# Substitutions in a minibinder against apicoplast ribosomal protein S11

Target, a putative apicoplast ribosomal protein S11 from Haemosporida: MIFNNIIIFLYFKLTLKNTLVTISKYNTKLIYIKTIKSMSCGSLKYFKNRLKNTILANNMLVINIIKYLINKNFLNINIIFNGVNSYRIHILKLLLNIKYKNKQLNINKLFDLTSIPYNGCKISKKKC

Starting 64-residue minibinder: DHDDEEKEEEQIFAAALLIQALESGDEKKIEAAKALARKKGVSFEVDFKKKDGKVSFRLYFDFN

A model of the two together, with the target as the first chain:
Amino acid sequence: MIFNNIIIFLYFKLTLKNTLVTISKYNTKLIYIKTIKSMSCGSLKYFKNRLKNTILANNMLVINIIKYLINKNFLNINIIFNGVNSYRIHILKLLLNIKYKNKQLNINKLFDLTSIPYNGCKISKKKC
Amino acid sequence: DHDDEEKEEEQIFAAALLIQALESGDEKKIEAAKALARKKGVSFEVDFKKKDGKVSFRLYFDFN
């Protein structure tokens, strides 16, 4: 069930220490309406402070996202990634392969707004 | 409600552990994660896809 005049964007901010997601509504002209939910690995009290950027914390984050969206009947989403960490592809795989209450999210468009890589030195095996 | 919020958090954790176990391919971890999920009231079904030596899965779940 899709609300044709509302477009849902998931904005992922990926850092080395955490993954944040902001769920926002836009109108059909892609004008921002409001932010309806924000979540992060750090907001998961179960792994606070010790396990923020782990596979398990990101799994819990994705399950929360899926549960929230499907309970609100927002099945068609658009994704924005900003930043880098090792879980980008993992998050995408889960969003595509998990069904909740026999419903699955459909990703319409994927955007990457990472303007630049991390500006510090790249961590590399080729040390001089 | 506070009790419902804590129960749901435990269900999400159990589902997250099940995902991690499924990705590991370790049958002992998978069975332990399935047992925990059932104990916490997570209904689930897993479909494995086998293609060109790669194993992936789809997970269907609901919270009771």

The site comprised a helical face of the target, including L56, N59, M60, I63 and K67, and an adjoining strand and loop at N97–K101. The binder's first helix lay against the helical face, while its second strand paired with the target strand through backbone hydrogen bonds from binder L59 and F61.

All structures and effects on binding were computed, and none was measured. Each mutant was built from the best design so far and compared with it.

## Q20→L + Y60→F

Q20→L + Y60→F left predicted affinity about unchanged and was not kept. Binder Q20 had only grazed the target, whereas leucine rested on target I55. Binder F60 lay against target K99 just as tyrosine had, suggesting that the hydroxyl was dispensable.

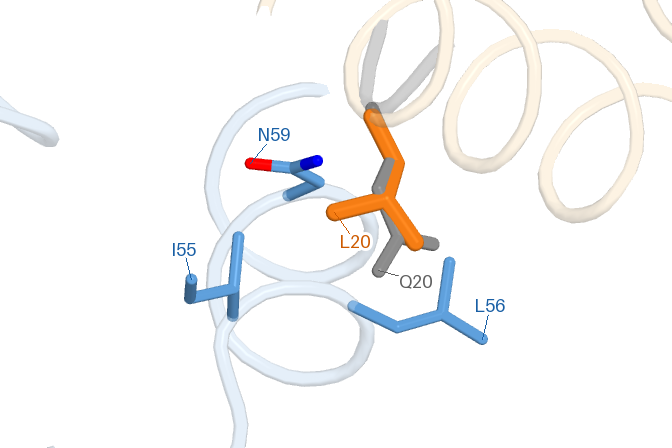
Q20→L near target I55, L56 and N59, with the old side chain gray, the new one orange and target residues blue. Throughout, dashed lines are the polar contacts of just the one model drawn; the discussion ignores those that don't recur across predictions.

## I12→T + A15→L

I12→T + A15→L produced a predicted gain and became the best design so far. Binder T12 retained isoleucine's contacts with target M60 and I63, gave up N64 and hydrogen-bonded to K67. Binder L15 packed against target I63, which alanine had scarcely reached. Either the new polar bond or the added nonpolar cover could have been responsible.

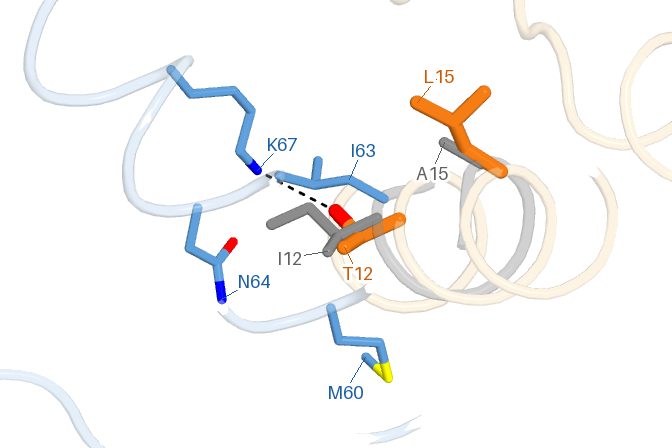
I12→T and A15→L with target M60, I63, N64 and K67.

## E9→F + F63→P

With E9→F + F63→P, the modelled interaction was about as strong as before, and neither substitution was retained. Binder F9 settled on target K45, Y46 and M60, which glutamate had only brushed. In the binder's terminal loop, P63 exchanged phenylalanine's contact with target K67 for Y100 and K101. Binder L15 lost its hold on target I63, possibly offsetting the added packing.

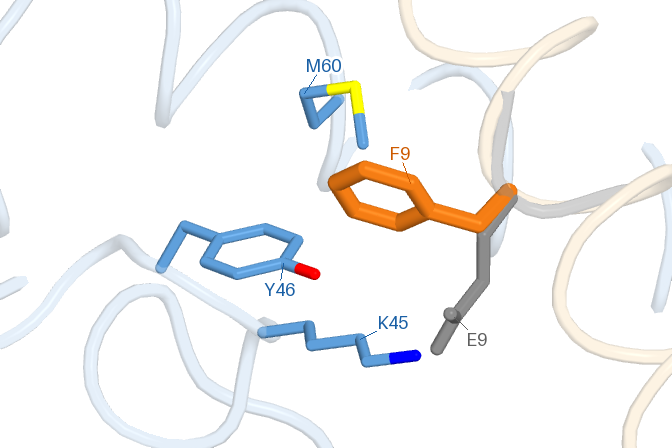
E9→F beside target K45, Y46 and M60.

## E23→D + F63→P

Predicted affinity fell with E23→D + F63→P, and the mutant was discarded. The shorter acid at binder position 23 replaced a hydrogen bond to target H90 with a salt bridge to K93. Binder P63 again met target Y100 and K101, while binder L15, F61 and D62 lost packing. Proline had been tolerated in the preceding mutant, so aspartate was the likelier cause.

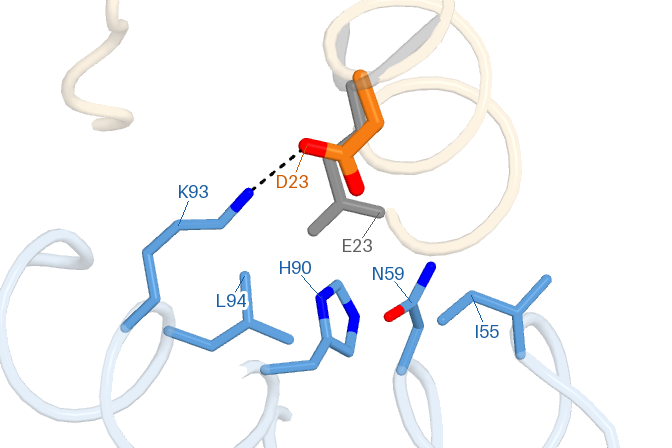
E23→D near target H90, K93 and L94.

## L15→V + R58→L + L59→V

L15→V + R58→L + L59→V gave a predicted loss and was rejected. Binder V15 still reached target I63, and L58 packed on target N97 and K99, removing a positive charge from beside that lysine. Binder V59 preserved the strand's backbone bonds but lost leucine's contact with target I98. That lost nonpolar packing may have outweighed the relief of charge repulsion.

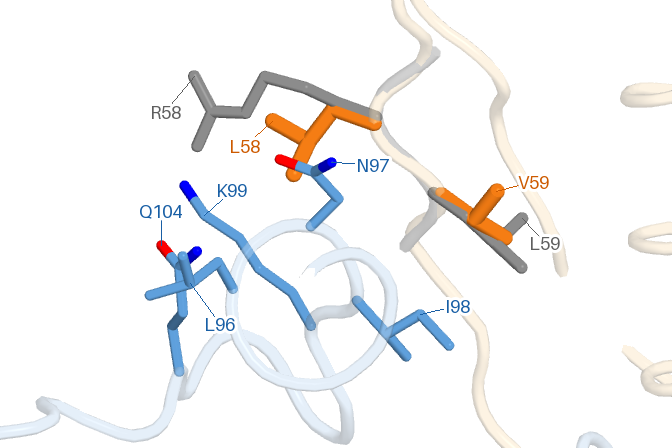
L59→V and R58→L along target N97, I98 and K99.

## E10→Q + F63→P

E10→Q + F63→P made little predicted difference and was not carried forward. Binder residue 10 only skimmed target Y46, whether acid or amide. Binder P63 again traded target K67 for Y100 and K101, apparently an even exchange.

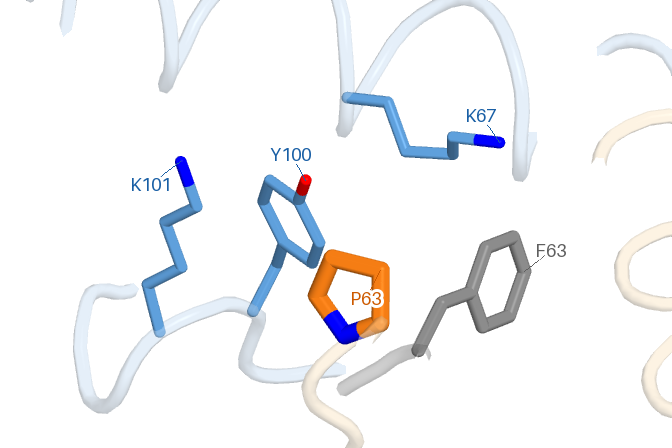
F63→P with target K67, Y100 and K101.

## F13→Q + A16→Y

F13→Q + A16→Y caused a large predicted loss and was dropped. The mutant could not be placed reliably, so its contacts were unknown. Binder F13 had covered target Y46, L56 and M60, and A16 had sat against N59 and M60, with a backbone bond to N59. Tyrosine may have been too bulky for so close an approach, although the loss of phenylalanine could also have contributed.

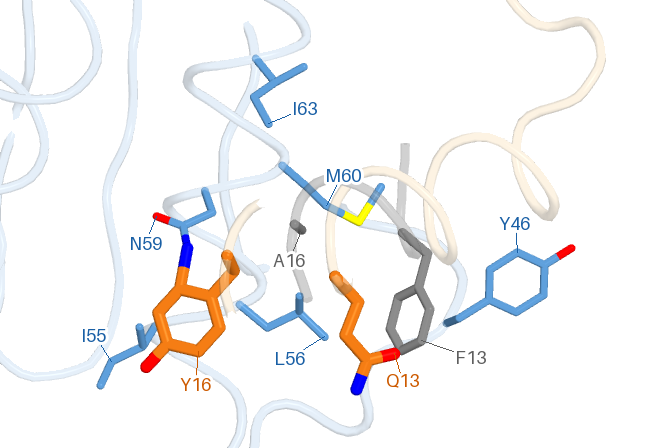
A16→Y and F13→Q with target Y46, L56, N59 and M60.

## I19→V + F63→E

Predicted affinity held roughly steady with I19→V + F63→E, which was not adopted. Binder V19 kept target N59 and L94 but, being smaller than isoleucine, lost I63. Binder E63 stayed against target K67, now with a salt bridge, and hydrogen-bonded to Y100. These polar additions may have balanced the reduced packing.

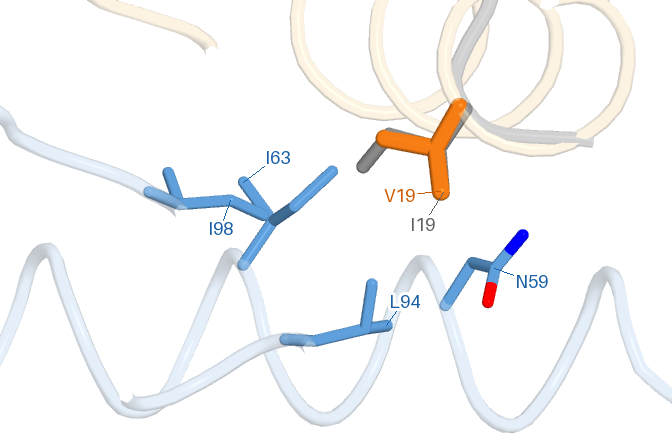
I19→V among target N59, I63, L94 and I98.

## F13→Y + L15→F

The modelled interaction became weaker with F13→Y + L15→F, and both were set aside. Binder Y13 still contacted target Y46, L56 and M60, and F15 still contacted I63. Binder I19, however, lost target L94. The larger side chains may have shifted the helix, but the contacts gave no clear explanation.

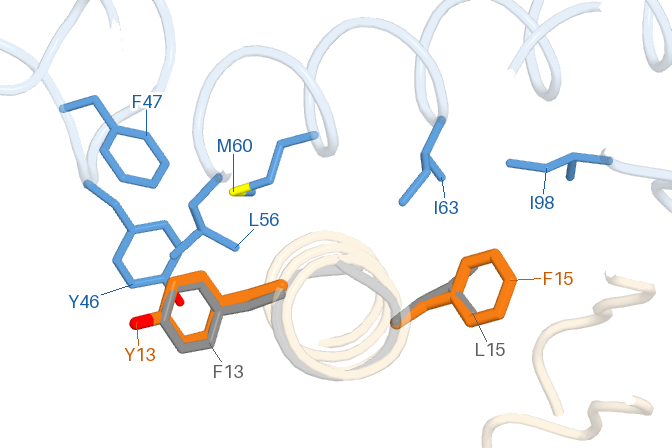
F13→Y and L15→F with target Y46, L56, M60 and I63.

## F57→L + Y60→F + D62→G

F57→L + Y60→F + D62→G lowered predicted affinity sharply and was not kept. Binder residue 57 remained marginal to the interface, and F60 still lay on target K99. Binder G62 lacked aspartate's packing on target K101, while binder F61 lost its backbone bond to K101 and L59 lost target I98. Since Y60→F had been tolerated earlier, a plausible reading was that flexible glycine loosened the strand pairing, perhaps aided by the smaller residue at 57.

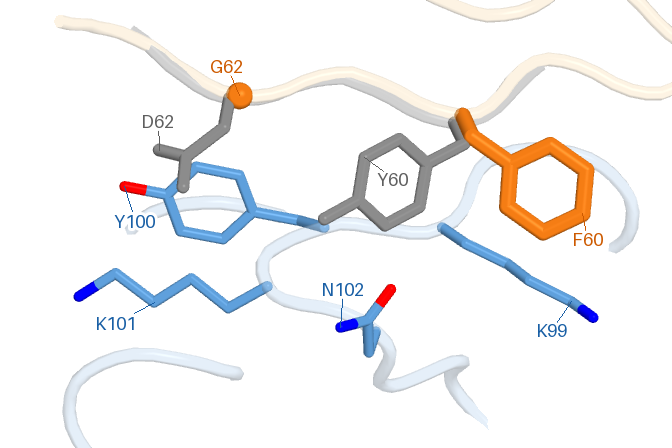
Y60→F and D62→G beside target K99, Y100 and K101.

## L59→N + F61→Q

Predicted affinity was far lower for L59→N + F61→Q, which was discarded. No dependable binding arrangement emerged. Binder L59 had packed on target I98, and F61 had bridged the target's helix and strand, touching I63, K67, I98, K99 and Y100. Polar amides could in principle make the same backbone bonds, but were probably poor replacements on this largely nonpolar surface.

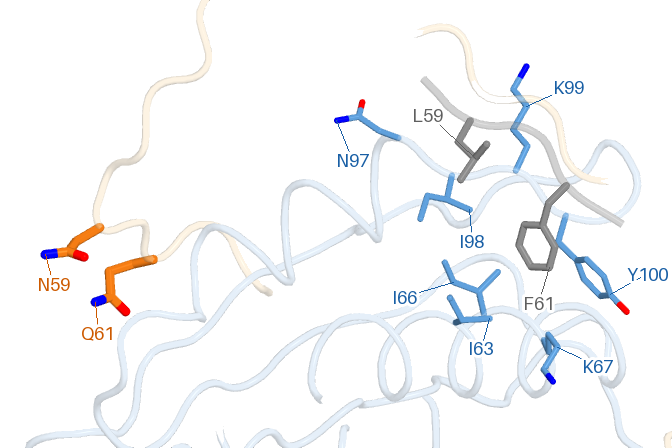
F61→Q and L59→N, laid onto the earlier design's pose, with target I63, K67, I98 and Y100.

## F13→R + F57→W + F63→P

Predicted affinity rose with F13→R + F57→W + F63→P, making this the best design so far. Binder R13 gave up target L56 but still packed on Y46 and M60, as arginine's long aliphatic stem allows, and hydrogen-bonded to Y46. Binder W57 lay against target L94, N97 and I98, where phenylalanine had made only glancing contact. Binder P63 moved to target Y100 and K101, and E23 switched from target H90 to a salt bridge with K93. Proline had brought no gain in earlier mutants, pointing to tryptophan, arginine or both.

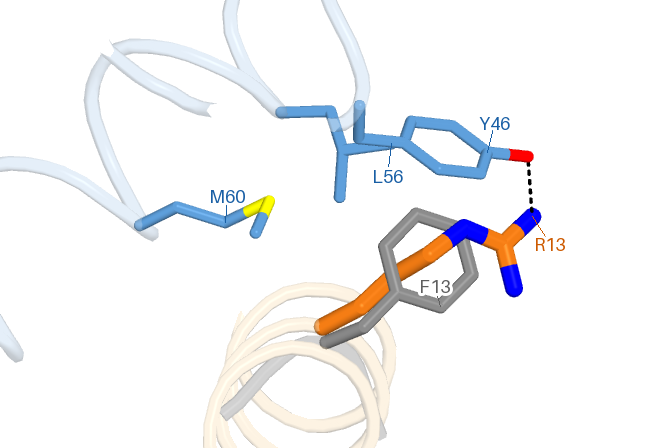
F13→R with target Y46, L56 and M60.

## F61→W + P63→Y

F61→W + P63→Y was expected to hurt binding severely and was rejected. Binder W61 kept the backbone bonds and added target I66 to phenylalanine's contacts, while Y63 left target Y100 and K101 for K67. Binder W57 meanwhile lost target N97 and I98. An aromatic residue had been accommodated at 63 before, so the larger ring at 61 may have disturbed the strand's fit.

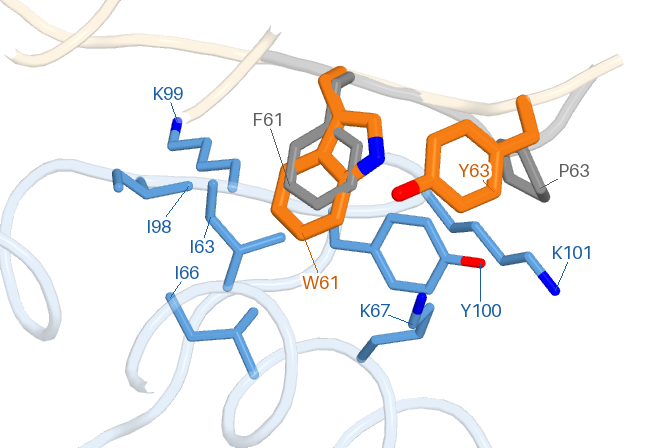
F61→W and P63→Y near target I63, I66, K67, I98 and Y100.

## D1→S + Q20→M

D1→S + Q20→M strengthened the modelled interaction and was carried forward as the best design so far. Binder residue 1 had no persistent target contact in either form. Binder M20 packed on target I55 and L56, which glutamine had barely reached. A flexible nonpolar chain plausibly suited that patch, though an indirect effect of removing the terminal aspartate could not be excluded.

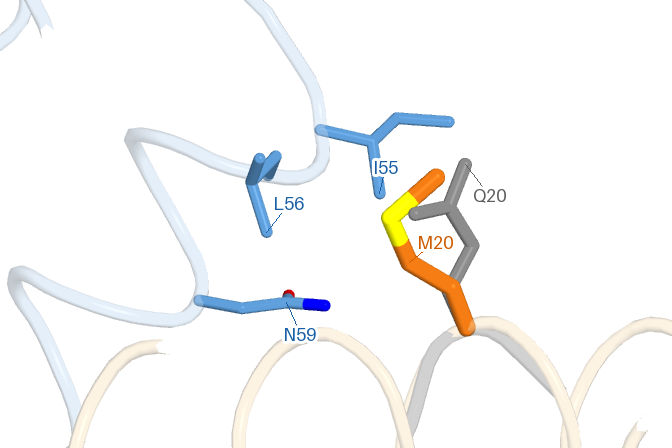
Q20→M beside target I55, L56 and N59.

## E6→K + E8→L + L59→E

A large predicted loss followed E6→K + E8→L + L59→E, which was abandoned. The mutant's position on the target was uncertain. Binder E6 had made no lasting contact, but E8 had formed a salt bridge with target K67, and L59 had packed on I98. Removing the bridge and placing a charge against nonpolar surface could each have been costly.

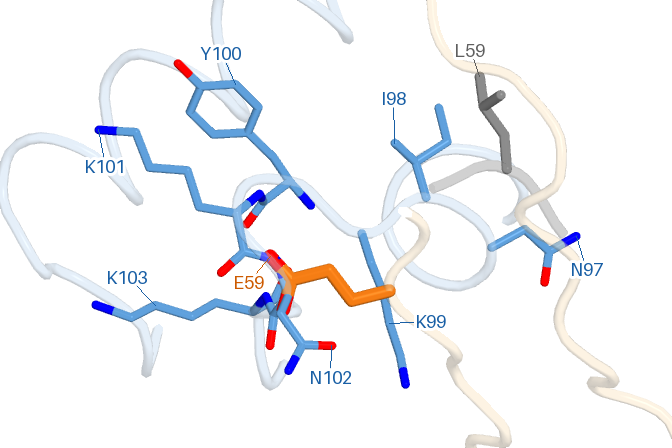
L59→E, laid onto the earlier design's pose, along target N97, I98 and K99.

## E6→L + M20→T + R58→T

E6→L + M20→T + R58→T had no appreciable effect on predicted affinity and was not retained. Binder residue 6 remained off the interface. Binder T20 exchanged methionine's packing on target I55 and L56 for a hydrogen bond to N59. Binder T58 rested on target K99, whereas arginine had only grazed N97. The new contacts may have compensated for those lost.

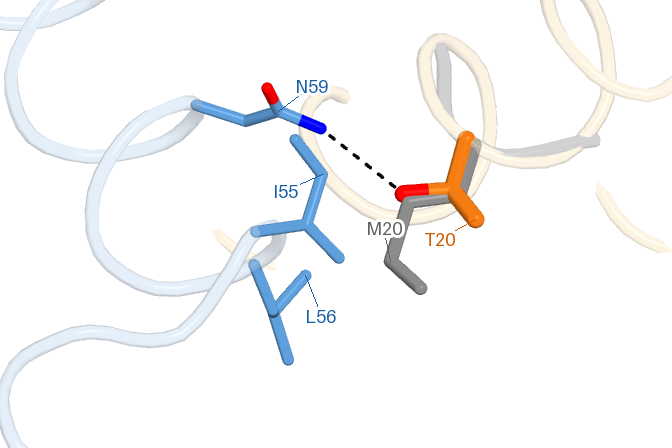
M20→T with target I55, L56 and N59.

## Final design and target preferences

The best design overall carried D1→S + I12→T + F13→R + A15→L + Q20→M + F57→W + F63→P. Its predicted affinity was much higher than that of the starting design, and its interface was modelled with confidence.

Final sequence: SHDDEEKEEEQTRALALLIMALESGDEKKIEAAKALARKKGVSFEVDFKKKDGKVSWRLYFDPN

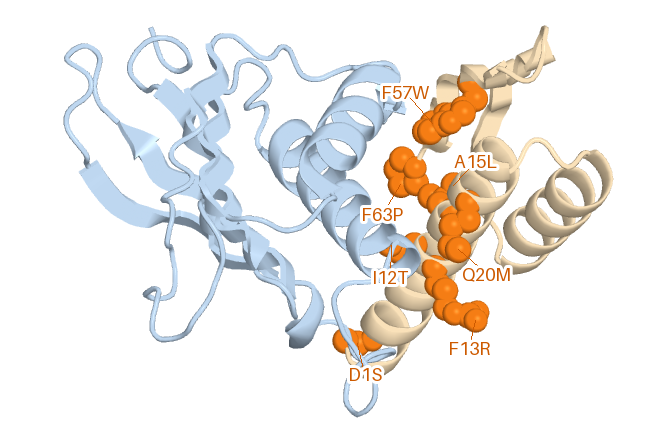
The final complex, with the target pale blue, the binder pale orange and side chains differing from the start as orange spheres.

The predictions favored an intact binder strand paired with target N97–K101 and backed by well-fitted nonpolar side chains: W57 on target L94 and I98, L59 on I98, and F61 between I63 and Y100. Every mutant that altered binder L59 or F61 fared worse, although each carried other substitutions too.

On the binder helix, the predictions favored small A16 against target N59 and M60, T12 on M60 and I63, R13 on Y46 and M60, and glutamates at 8 and 23 facing target K67 and K93. Binder L15 arrived with a predicted gain but was not among the final contacts. Position 20 accepted either methionine on target I55 and L56 or threonine bonded to N59, and position 63 tolerated several chemistries.

The predictions argued against polar or shorter residues at binder position 59, glutamine or tryptophan at 61, glycine at 62, a bulky residue at 16 and aspartate at 23, with the caveat that none was tested alone.